The target is a glutamine amidotransferase from Actinomycetes, and the sequence below may be only one domain of it. Enzymes of this family take nitrogen from glutamine and pass it to other molecules.

Target sequence: MNGNGRNVAFLVAKEGIEQVELTDPWQAVQDAGATPKLISPESGSVQAYHHLTPGDTFSVDQTAAEADPAQFAALVLPGGVPNGDLLRWQEPARDFVRGFLDTGRPVAVICHGGWILVDVDAVRGRRITSWPSMATDFRNAGADWADEELIVDDTGPFTLISSRKPDDLPRFCEELVRRLDKI

The binder is a nanobody, a single antibody domain that reaches its target mainly through three loops, CDR1, CDR2 and CDR3. Its residues are numbered sequentially along the chain, not by an antibody scheme.

Starting binder sequence: QVQLVESGGGLVQAGGSLRLSCAASGNIRSLSEMGWYRQTPGSQRELVATIERAVMGKAGNTNYVDSVKGRFTISGDNAKNTVYLQMSSLKPEDTAVYYCNLLQYYYDFEPKYDYWGQGTQVTVSS

Modelled complex:
């Protein structure tokens, strides 16, 4: 049942991804027997970072416009300030997110990764955390923001998993994998 | 906590080969590096070889001390959290206790975490 039939979308911009917030959940998904796929508005490669220092580049599996959101068991939105900022501005990225939300399947966001959820009006009435600097953004978007290592909100039309920063990755990855096992 | 278990040491004649294995267990971070060090009595541990963890299809970079280049090869198997050291053309001066090491970064502003195995003896007779 697990693994081969479960793709997990990792949606990122062309650059500015906090590398461990991509690579740790990616590894956790693979270890759980599922197949992570890197989705971005543009084809080619994306540039990850360790804070402000360039890290590795990674190949895009599908563009956001060509990817079918219904083919994914979960959506993961890694952080990084430039990644979150660029991604939320991209119409193909917002369209992919809207399409995925319609499936009712789990969404996991960390650090600045949840910024795009503001743009698609997906956090109103939801419990969420993030990098703390985004608290006002989320509250203004109608969310109940709190400073917590992990928030799992099951009260809306999809499960929303959120964490703040790289320190939170062990708990974040554990919950992501737990939800994949339920699909 | 991470634990490292080495295997594959032993006695071998000069010119021979051995393959060392190091299996890591526990929470291994994607930003990490494994490697081998060796030590003779009365000396400090010497770097032998390192390999960065492969992530998302990118092979990890390797590094070797000059005295083993062309004779030793380090490789990794992420699925088993295991690294290997293939040792060829062994010389008596390769005789040492070989220690597995895992270095993993928590984050740029966090201390590095440094784990060691208990060591495995390699003895090369002439």
């Amino acid at each position: 049942m697990n693994g081969n039939g479960r793709n997990v979308a990792f949606l990122v911009a062309k650059e500015g991804i906090e590398q461990v917030e991509l690579t740790d959940p990616w590894q956790a998904v693979q270890d759980a027997g599922a197949t992570p796929k890197l989705i971005s508005p543009e084809s080619g490669s994306v540039q990850a970072y360790h804070h402000l220092t360039p890290g590795d580049t990674f190949s895009v599996d599908q563009t956001a416009a060509e990817a079918d959101p219904a083919q994914f068991a979960a959506l993961v939105l890694p952080g990084g300030v430039p990644n979150g900022d660029l991604l939320r501005w991209q119409e193909p990225a917002r369209d992919f997110v809207r399409g995925f939300l319609d499936t009712g399947r789990p969404v996991a966001v960390i650090c600045h990764g949840g910024w795009i959820l503001v743009d698609v009006d997906a956090v109103r009435g939801r419990r969420i955390t993030s990098w703390p600097s985004m608290a006002t953004d989320f509250r203004n978007a109608g969310a109940d923001w709190a400073d917590e290592e992990l928030i799992v909100d099951d009260t809306g039309p999809f499960t929303l998993i959120s964490s703040r920063k790289p320190d939170d990755l062990p708990r974040f990855c554990e919950e992501l994998v737990r939800r994949l096992d339920k699909i | 906590q991470v634990q490292l278990v080495e295997s594959g040491g032993g006695l071998v004649q000069a010119g021979g080969s051995l393959r060392l294995s190091c299996a890591a267990s526990g929470n291994i971070r994607s930003l990490s590096e494994m490697g081998w060090y060796r030590q003779t009595p009365g000396s400090q541990r010497e770097l032998v070889a390192t390999i960065e963890r492969a992530v998302m299809g990118k092979a990890g970079n390797t590094n070797y001390v000059d005295s083993v280049k062309g004779r030793f090869t380090i490789s990794g198997d992420n699925a088993k959290n295991t690294v290997y050291l293939q040792m060829s053309s062994l010389k008596p001066e390769d005789t040492a206790v070989y220690y597995c090491n895992l270095l993993q970064y928590y984050y740029d502003f966090e201390p590095k975490y440094d784990y060691w195995g208990q060591g495995t003896q390699v003895t090369v007779s002439s």

The site on the target combines helix residues (V20, L22, T23, D24, W26, Q27, P166, D167), strand residues (H50, D56, F58) and the loop residues E18 and H51. It offers greasy patches, but also acids at D24, D56 and D167. In the starting design, binder R29 forms a salt bridge with target D24, while S30 hydrogen-bonds to T23 and D24. Binder L31 sits against V20 and H50, M56 against L22, T23, W26 and F58, and Y107 against P166 and D167. Binder E110 lies near D167, which carries the same charge.

Structures and binding outcomes alike are computed here; nothing is measured. Each trial applies its mutations to the baseline, the best design so far, and a trial that improves on it becomes the new baseline.

## Trial 1: V55D and D108Y

V55D changes a CDR2 residue that packs against target T23. D108Y changes a CDR3 residue that rests on target H51.

Model output for V55D with D108Y: severely impaired binding to the target. The baseline is unchanged. The model finds no reliable placement for the variant, so its new contacts cannot be read. One plausible reason is that V55D puts a charged side chain where a small greasy one packed, though the pair does not separate the two effects.

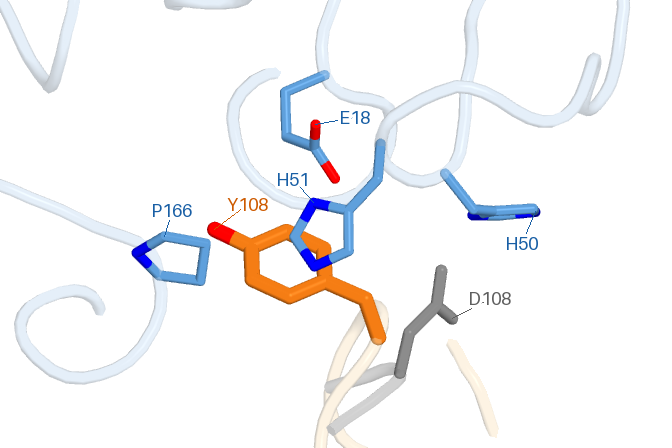
D108Y, laid onto the earlier design's pose, with the old side chain gray, the new one orange and target residues E18, H50, H51 and P166 blue. Only one of the repeated predictions is pictured each time, with dashes for its possible hydrogen bonds; the text follows the consensus of the predictions, so the two can differ.

## Trial 2: Q104L and Y113E

Both mutations fall in CDR3. Neither Q104 nor Y113 makes a steady contact with the target in the baseline.

Q104L with Y113E in the binder, when compared with the baseline, is predicted to produce looser binding. The baseline stays. The variant's pose is too uncertain to interpret, and since neither original residue touches the target, the contacts do not explain the loss.

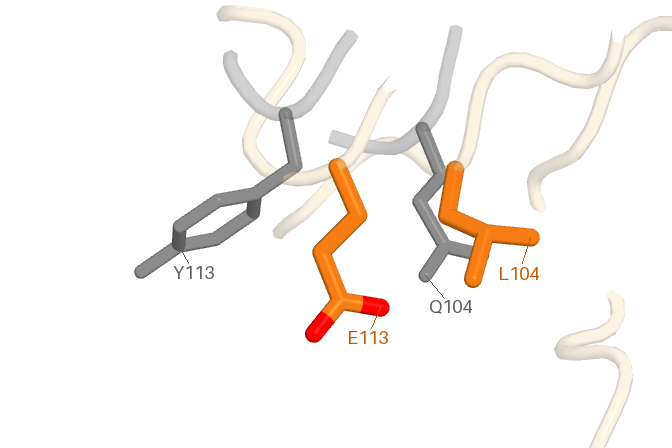
Q104L and Y113E, with no target residue close enough to be drawn.

## Trial 3: R53F and Y107F

R53 in CDR2 only grazes target Q27. Y107 in CDR3 packs against P166 and D167. Y107F keeps the aromatic ring but removes its hydroxyl, while R53F exchanges a positive charge for a greasy ring.

If this binder is edited by R53F and Y107F, it is predicted to bind the target far less strongly. Neither mutation is kept. No dependable contacts emerge for the new side chains. Both mutations remove polar character, which may matter beside an acidic site, but their shares of the loss remain unknown.

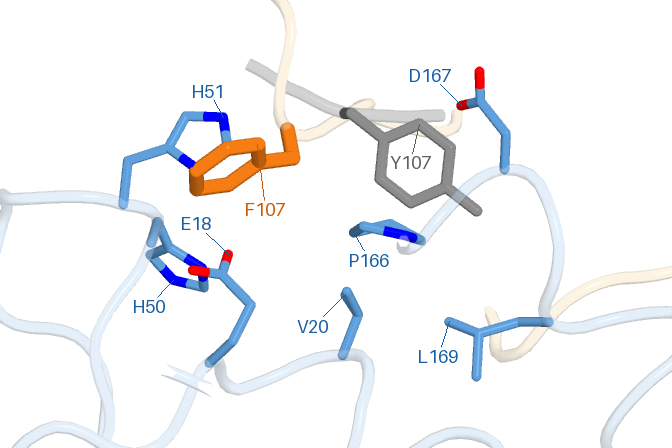
Y107F, laid onto the earlier design's pose, with target residues E18, V20, H50, H51, P166, D167 and L169.

## Trial 4: M34W and L103Y

M34 lies in CDR1 and L103 in CDR3. Neither has a steady contact with the target, and both mutations introduce a larger aromatic side chain.

Logged M34W and L103Y. Predicted affinity for the target: worsened. The baseline carries on unchanged. The model does not settle on a trustworthy pose. The added bulk may disturb the binder's own loops, but the contacts cannot confirm this.

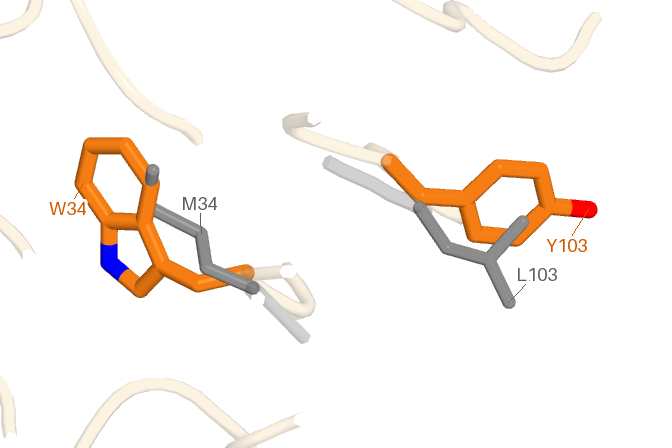
M34W and L103Y, with no target residue close enough to be drawn.

## Trial 5: V55M and D108S

This trial returns to the positions of trial 1. V55 still packs on target T23 and D108 on target H51. V55M stays greasy but is longer and more flexible; D108S is smaller and uncharged.

The short version for V55M with D108S: likely worse binding, by prediction. The baseline holds. Again the variant's contacts are too uncertain to describe. The longer methionine may fit less neatly than valine beside T23, although D108S could equally contribute.

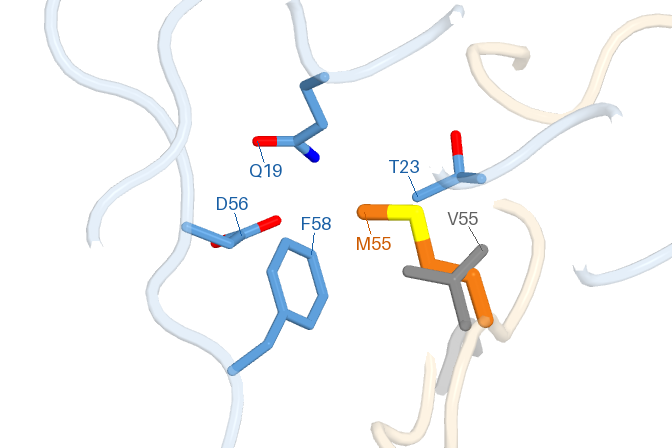
V55M, with target residues Q19, T23, D56 and F58.

## Trial 6: N27V and M56W

N27 in CDR1 makes only marginal contact with target P170. M56 in CDR2 is far more engaged, lying against L22, T23, W26 and F58. M56W replaces a slim, flexible side chain with a broad, rigid one.

If N27V and M56W are introduced into the binder, predicted binding to the target will weaken greatly. The baseline remains in force. The new interface cannot be resolved with confidence. Tryptophan's size may be a poor match for the space methionine fills, though N27V is not excluded as a cause.

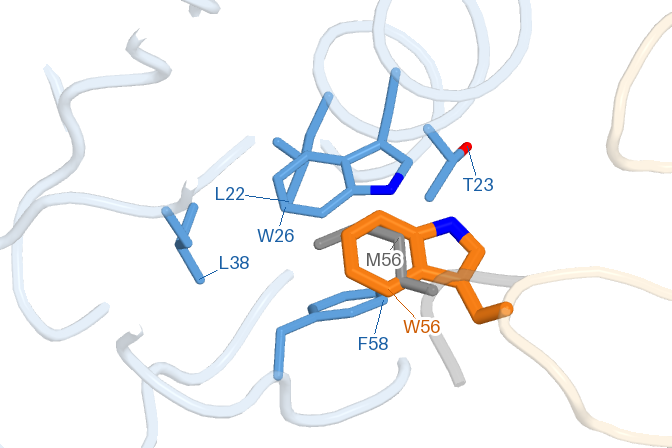
M56W, with target residues L22, T23, W26, L38 and F58.

## Trial 7: R29Y and K58Q

R29 in CDR1 forms a salt bridge with target D24. K58 in CDR2 packs against D56 and F58. Each mutation replaces a positively charged side chain with a neutral one.

Model output for R29Y with K58Q: impaired binding to the target. Both original residues are retained. The model offers no firm view of the replacements. A likely reason is the loss of positive charge near two target acids, with the balance between the two positions unresolved.

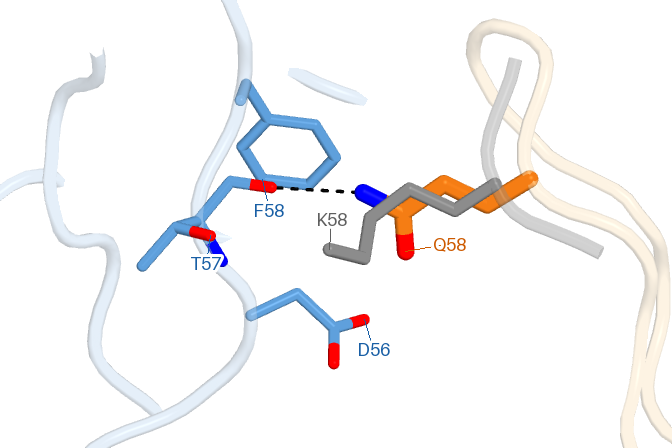
K58Q, with target residues D56, T57 and F58.

## Trial 8: Y106Q and F109S

Y106 and F109 are CDR3 aromatics at the margin of the interface. Y106 brushes target D167, and F109 brushes H51. Both mutations bring in smaller, polar side chains.

Y106Q with F109S in the binder, when compared with the baseline, is predicted to produce tighter binding. Both mutations carry forward into a new baseline. Q106 still only brushes D167, and S109 has no steady contact. Binder D108 now comes near D167, a pairing of like charges that should not help. The listed contacts therefore do not explain the gain; they show only that these two aromatics can be replaced together.

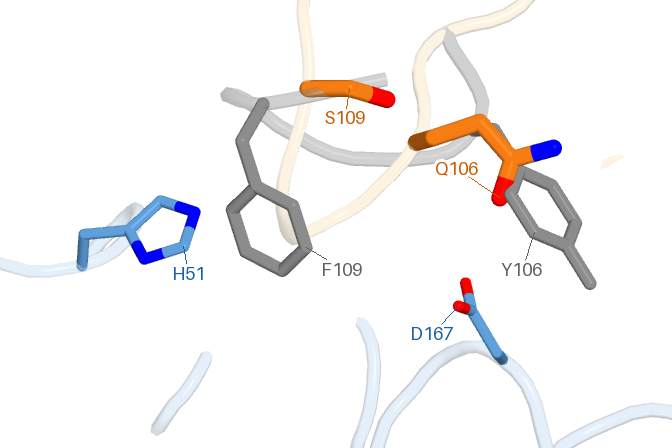
F109S and Y106Q, with target residues H51 and D167.

## Trial 9: L31F and Y107L

In the new baseline, L31 in CDR1 packs on target H50, and Y107 packs on E18, H51 and P166. L31F adds an aromatic ring, while Y107L removes one.

If this binder is edited by L31F and Y107L, it is predicted to bind the target much less strongly. The trial 8 baseline stands. The variant yields no settled set of contacts. Leucine lacks both the ring and the hydroxyl of tyrosine, a plausible handicap at 107, but L31F may also be at fault.

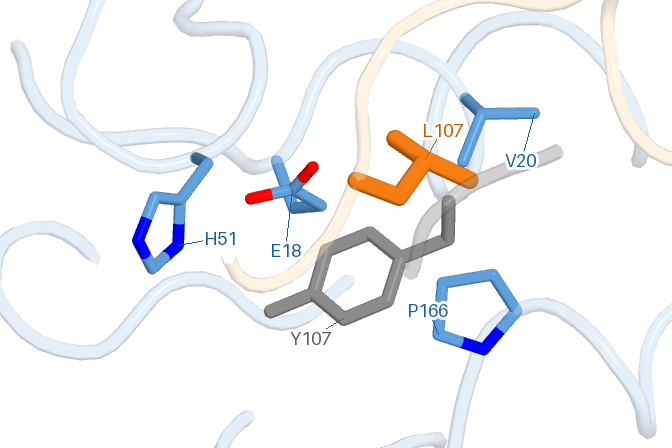
Y107L, with target residues E18, V20, H51 and P166.

## Trial 10: R29Y and Q106Y

R29Y appears again, now with Q106Y, which restores the starting residue at 106. In the baseline, R29 forms a salt bridge with target D24 and Q106 brushes D167.

Logged R29Y and Q106Y. Predicted affinity for the target: greatly worsened. R29 and Q106 both stay. The pose cannot be trusted in detail. Tyrosine cannot replace arginine's full positive charge opposite D24, which fits the loss here and in trial 7, yet neither trial tests R29Y alone.

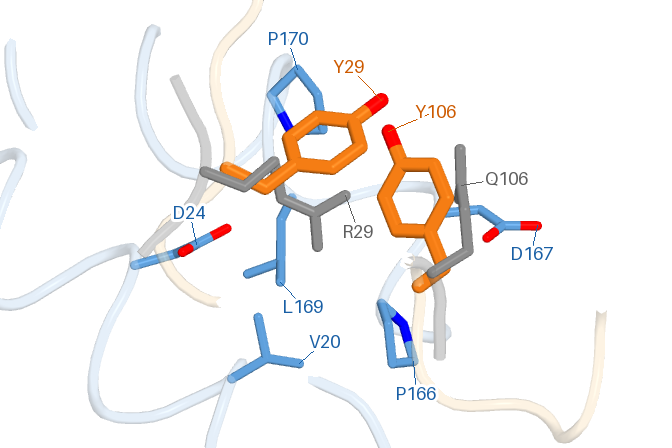
R29Y and Q106Y, with target residues V20, D24, P166, D167, L169 and P170.

## Trial 11: L31I and V55P

L31 packs on target H50 and V55 on T23. L31I keeps the size and greasiness but changes the branching; V55P brings in a residue that restricts the backbone.

The short version for L31I with V55P: likely much worse binding, by prediction. The baseline does not move. Contacts for the variant remain unclear. Proline's rigidity may unsettle the CDR2 loop, but the trial cannot separate that from the change at 31.

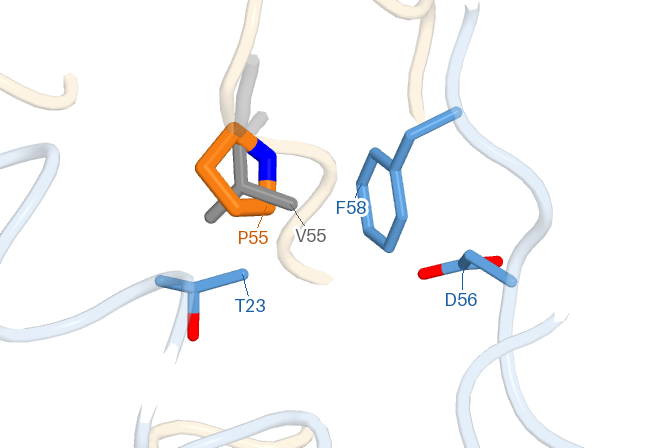
V55P, with target residues T23, D56 and F58.

## Trial 12: I28L and L31Q

I28 in CDR1 uses its backbone to hydrogen-bond with target Q27, and L31 packs on H50. I28L is a subtle greasy exchange; L31Q is a change to a polar side chain.

If I28L and L31Q are introduced into the binder, predicted binding to the target will weaken. The baseline is kept. This time the contacts can be read: L28 has no steady contact, and Q31 packs on V20 instead of H50. Elsewhere, the R29 salt bridge with D24 and the R53 hydrogen bond to Q27 disappear. Polar glutamine is probably a weaker partner for this greasy patch, and the wider losses suggest that CDR1 sits less securely.

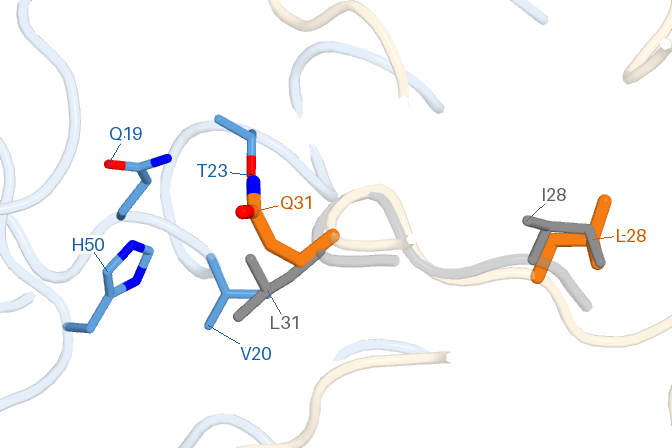
L31Q and I28L, with target residues Q19, V20, T23 and H50.

## Trial 13: R53Q and Y107M

R53 now hydrogen-bonds to target Q27, and Y107 packs on E18, H51 and P166. R53Q stays polar but loses the charge; Y107M stays greasy but loses the ring.

Model output for R53Q with Y107M: severely impaired binding to the target. Both original residues remain. No reliable contacts can be assigned to the new ones. Methionine lacks tyrosine's aromatic and polar character, which may explain part of the loss, with R53Q an equally open possibility.

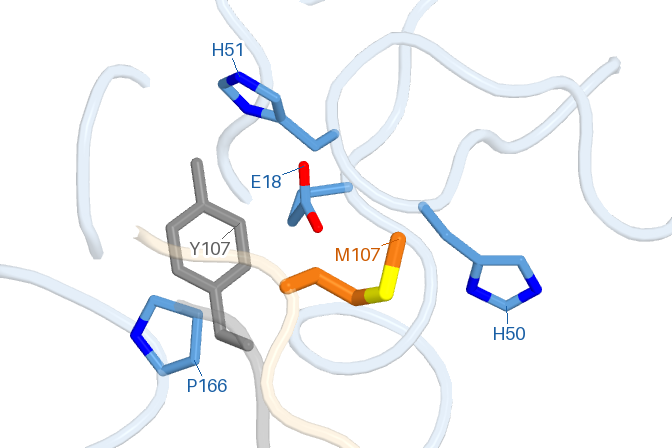
Y107M, with target residues E18, H50, H51 and P166.

## Trial 14: S109G and D114E

S109 and D114, both in CDR3, have no steady contact with the target. S109G removes the side chain, while D114E lengthens an acid without changing its charge.

S109G with D114E in the binder, when compared with the baseline, is predicted to produce much tighter binding. Both mutations enter the new baseline. G109 lightly meets H50, and E114 still touches nothing. The notable changes lie elsewhere: K112 gains a salt bridge with target D167, R29 packs on D24 as well as pairing with it, and D108 no longer crowds D167. Trading a like-charge approach for an opposite-charge pair may account for the gain, but the trial does not show which mutation brings it about.

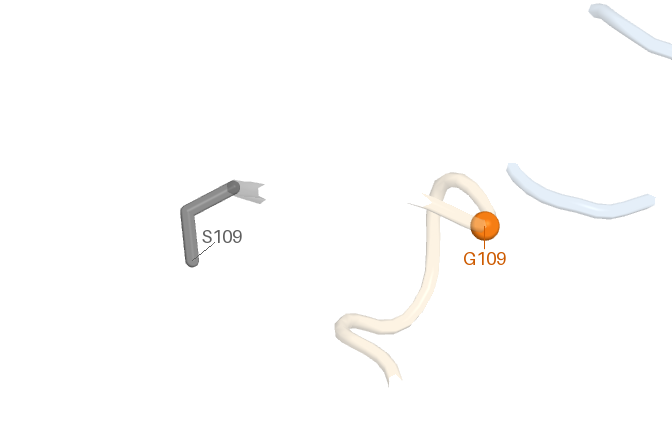
S109G, with the old binder laid onto the new pose and no target residue close enough to be drawn.

## Trial 15: Y107L and D108L

Y107 packs on target E18, H51 and P166, while D108 only skims H50 and H51. Both mutations place leucine in CDR3.

If this binder is edited by Y107L and D108L, it is predicted to bind the target far less strongly. The trial 14 baseline stands. The model gives no clear picture of the altered loop. Two polar groups give way to purely greasy ones, a plausible mismatch with this mixed surface, though the individual effects stay entangled.

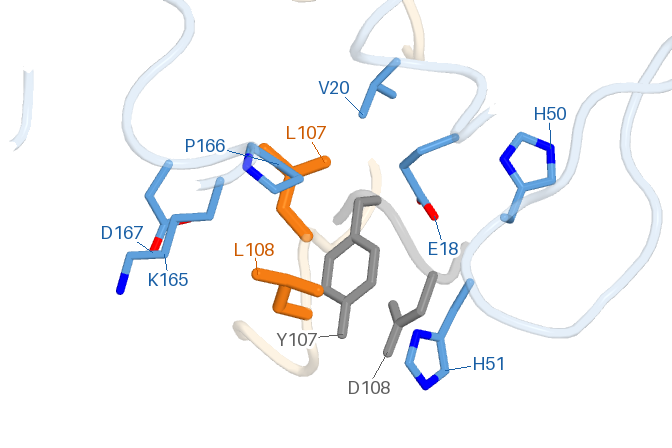
Y107L and D108L, with target residues E18, V20, H50, H51, K165, P166 and D167.

## Trial 16: L31I and K112Y

L31 packs on target V20 and H50, and K112 forms a salt bridge with D167. L31I is a close greasy exchange; K112Y removes a positive charge.

Logged L31I and K112Y. Predicted affinity for the target: greatly worsened. Neither mutation is adopted. The binder shifts on the target, leaving I31 and Y112 without steady contacts. R29 leaves D24 and instead pairs with D167 and packs on P166, while I28 loses its backbone hydrogen bond to Q27. Tyrosine cannot supply lysine's charge, so D167 may draw R29 away from its former partner.

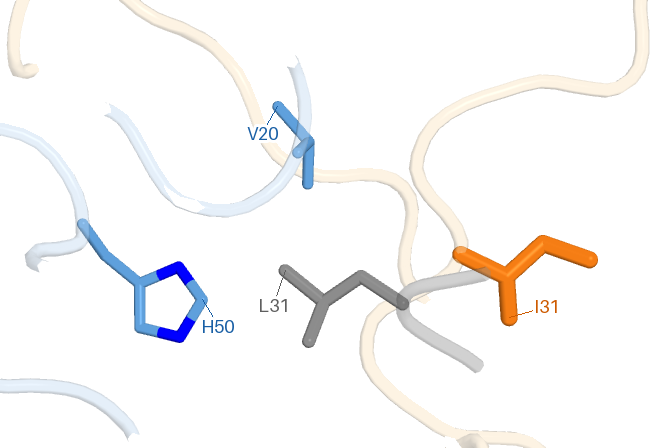
L31I, with target residues V20 and H50.

## The final design

The overall best is the design from trial 14. It carries Y106Q, F109G and D114E relative to the start, and its predicted binding is much stronger.

Final binder sequence: QVQLVESGGGLVQAGGSLRLSCAASGNIRSLSEMGWYRQTPGSQRELVATIERAVMGKAGNTNYVDSVKGRFTISGDNAKNTVYLQMSSLKPEDTAVYYCNLLQYQYDGEPKYEYWGQGTQVTVSS

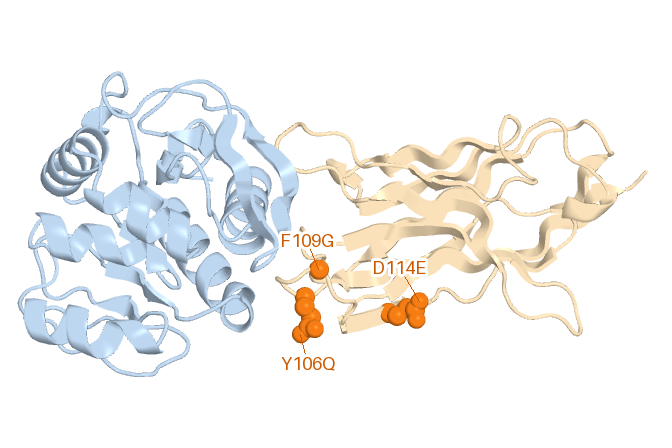
The whole final complex, with the target pale blue, the binder pale orange and the side chains that differ from the start shown as orange spheres.

## What this target wants from a binder

The predictions favor positive charge opposite the target's acids: R29 at D24, K58 at D56 and K112 at D167. Neutral replacements at all three positions lose, though always alongside another mutation. R53, which hydrogen-bonds to Q27, is also best left as arginine among the residues tried.

Between these charges, the site favors fitted greasy side chains. L31 serves V20 and H50 better than phenylalanine, isoleucine or glutamine in the combinations tested. V55 suits T23 and F58, where aspartate, methionine and proline all sit in losing pairs. M56 reaches L22, T23, W26 and F58, and the one bulkier choice, tryptophan, fares badly with its partner. S30 is never varied, but its hydrogen bonds to T23 and D24 are a reason to preserve it.

In CDR3, Y107 appears to need both its ring and its hydroxyl: phenylalanine, leucine and methionine all lose, again in pairs. D108 is less easily explained. Its contacts are slight, yet tyrosine, serine and leucine all appear in weaker designs, so keeping aspartate is the cautious choice. At the margin, glutamine at 106 and glycine at 109 are favored as parts of winning pairs, not as proven single improvements.

What to avoid, then, is neutralizing the positive residues that face acids, adding bulk where M56 fits, or placing new acids close to D24, D56 or D167. Changes away from the interface also deserve care, since several alter predicted binding without any contact to explain it.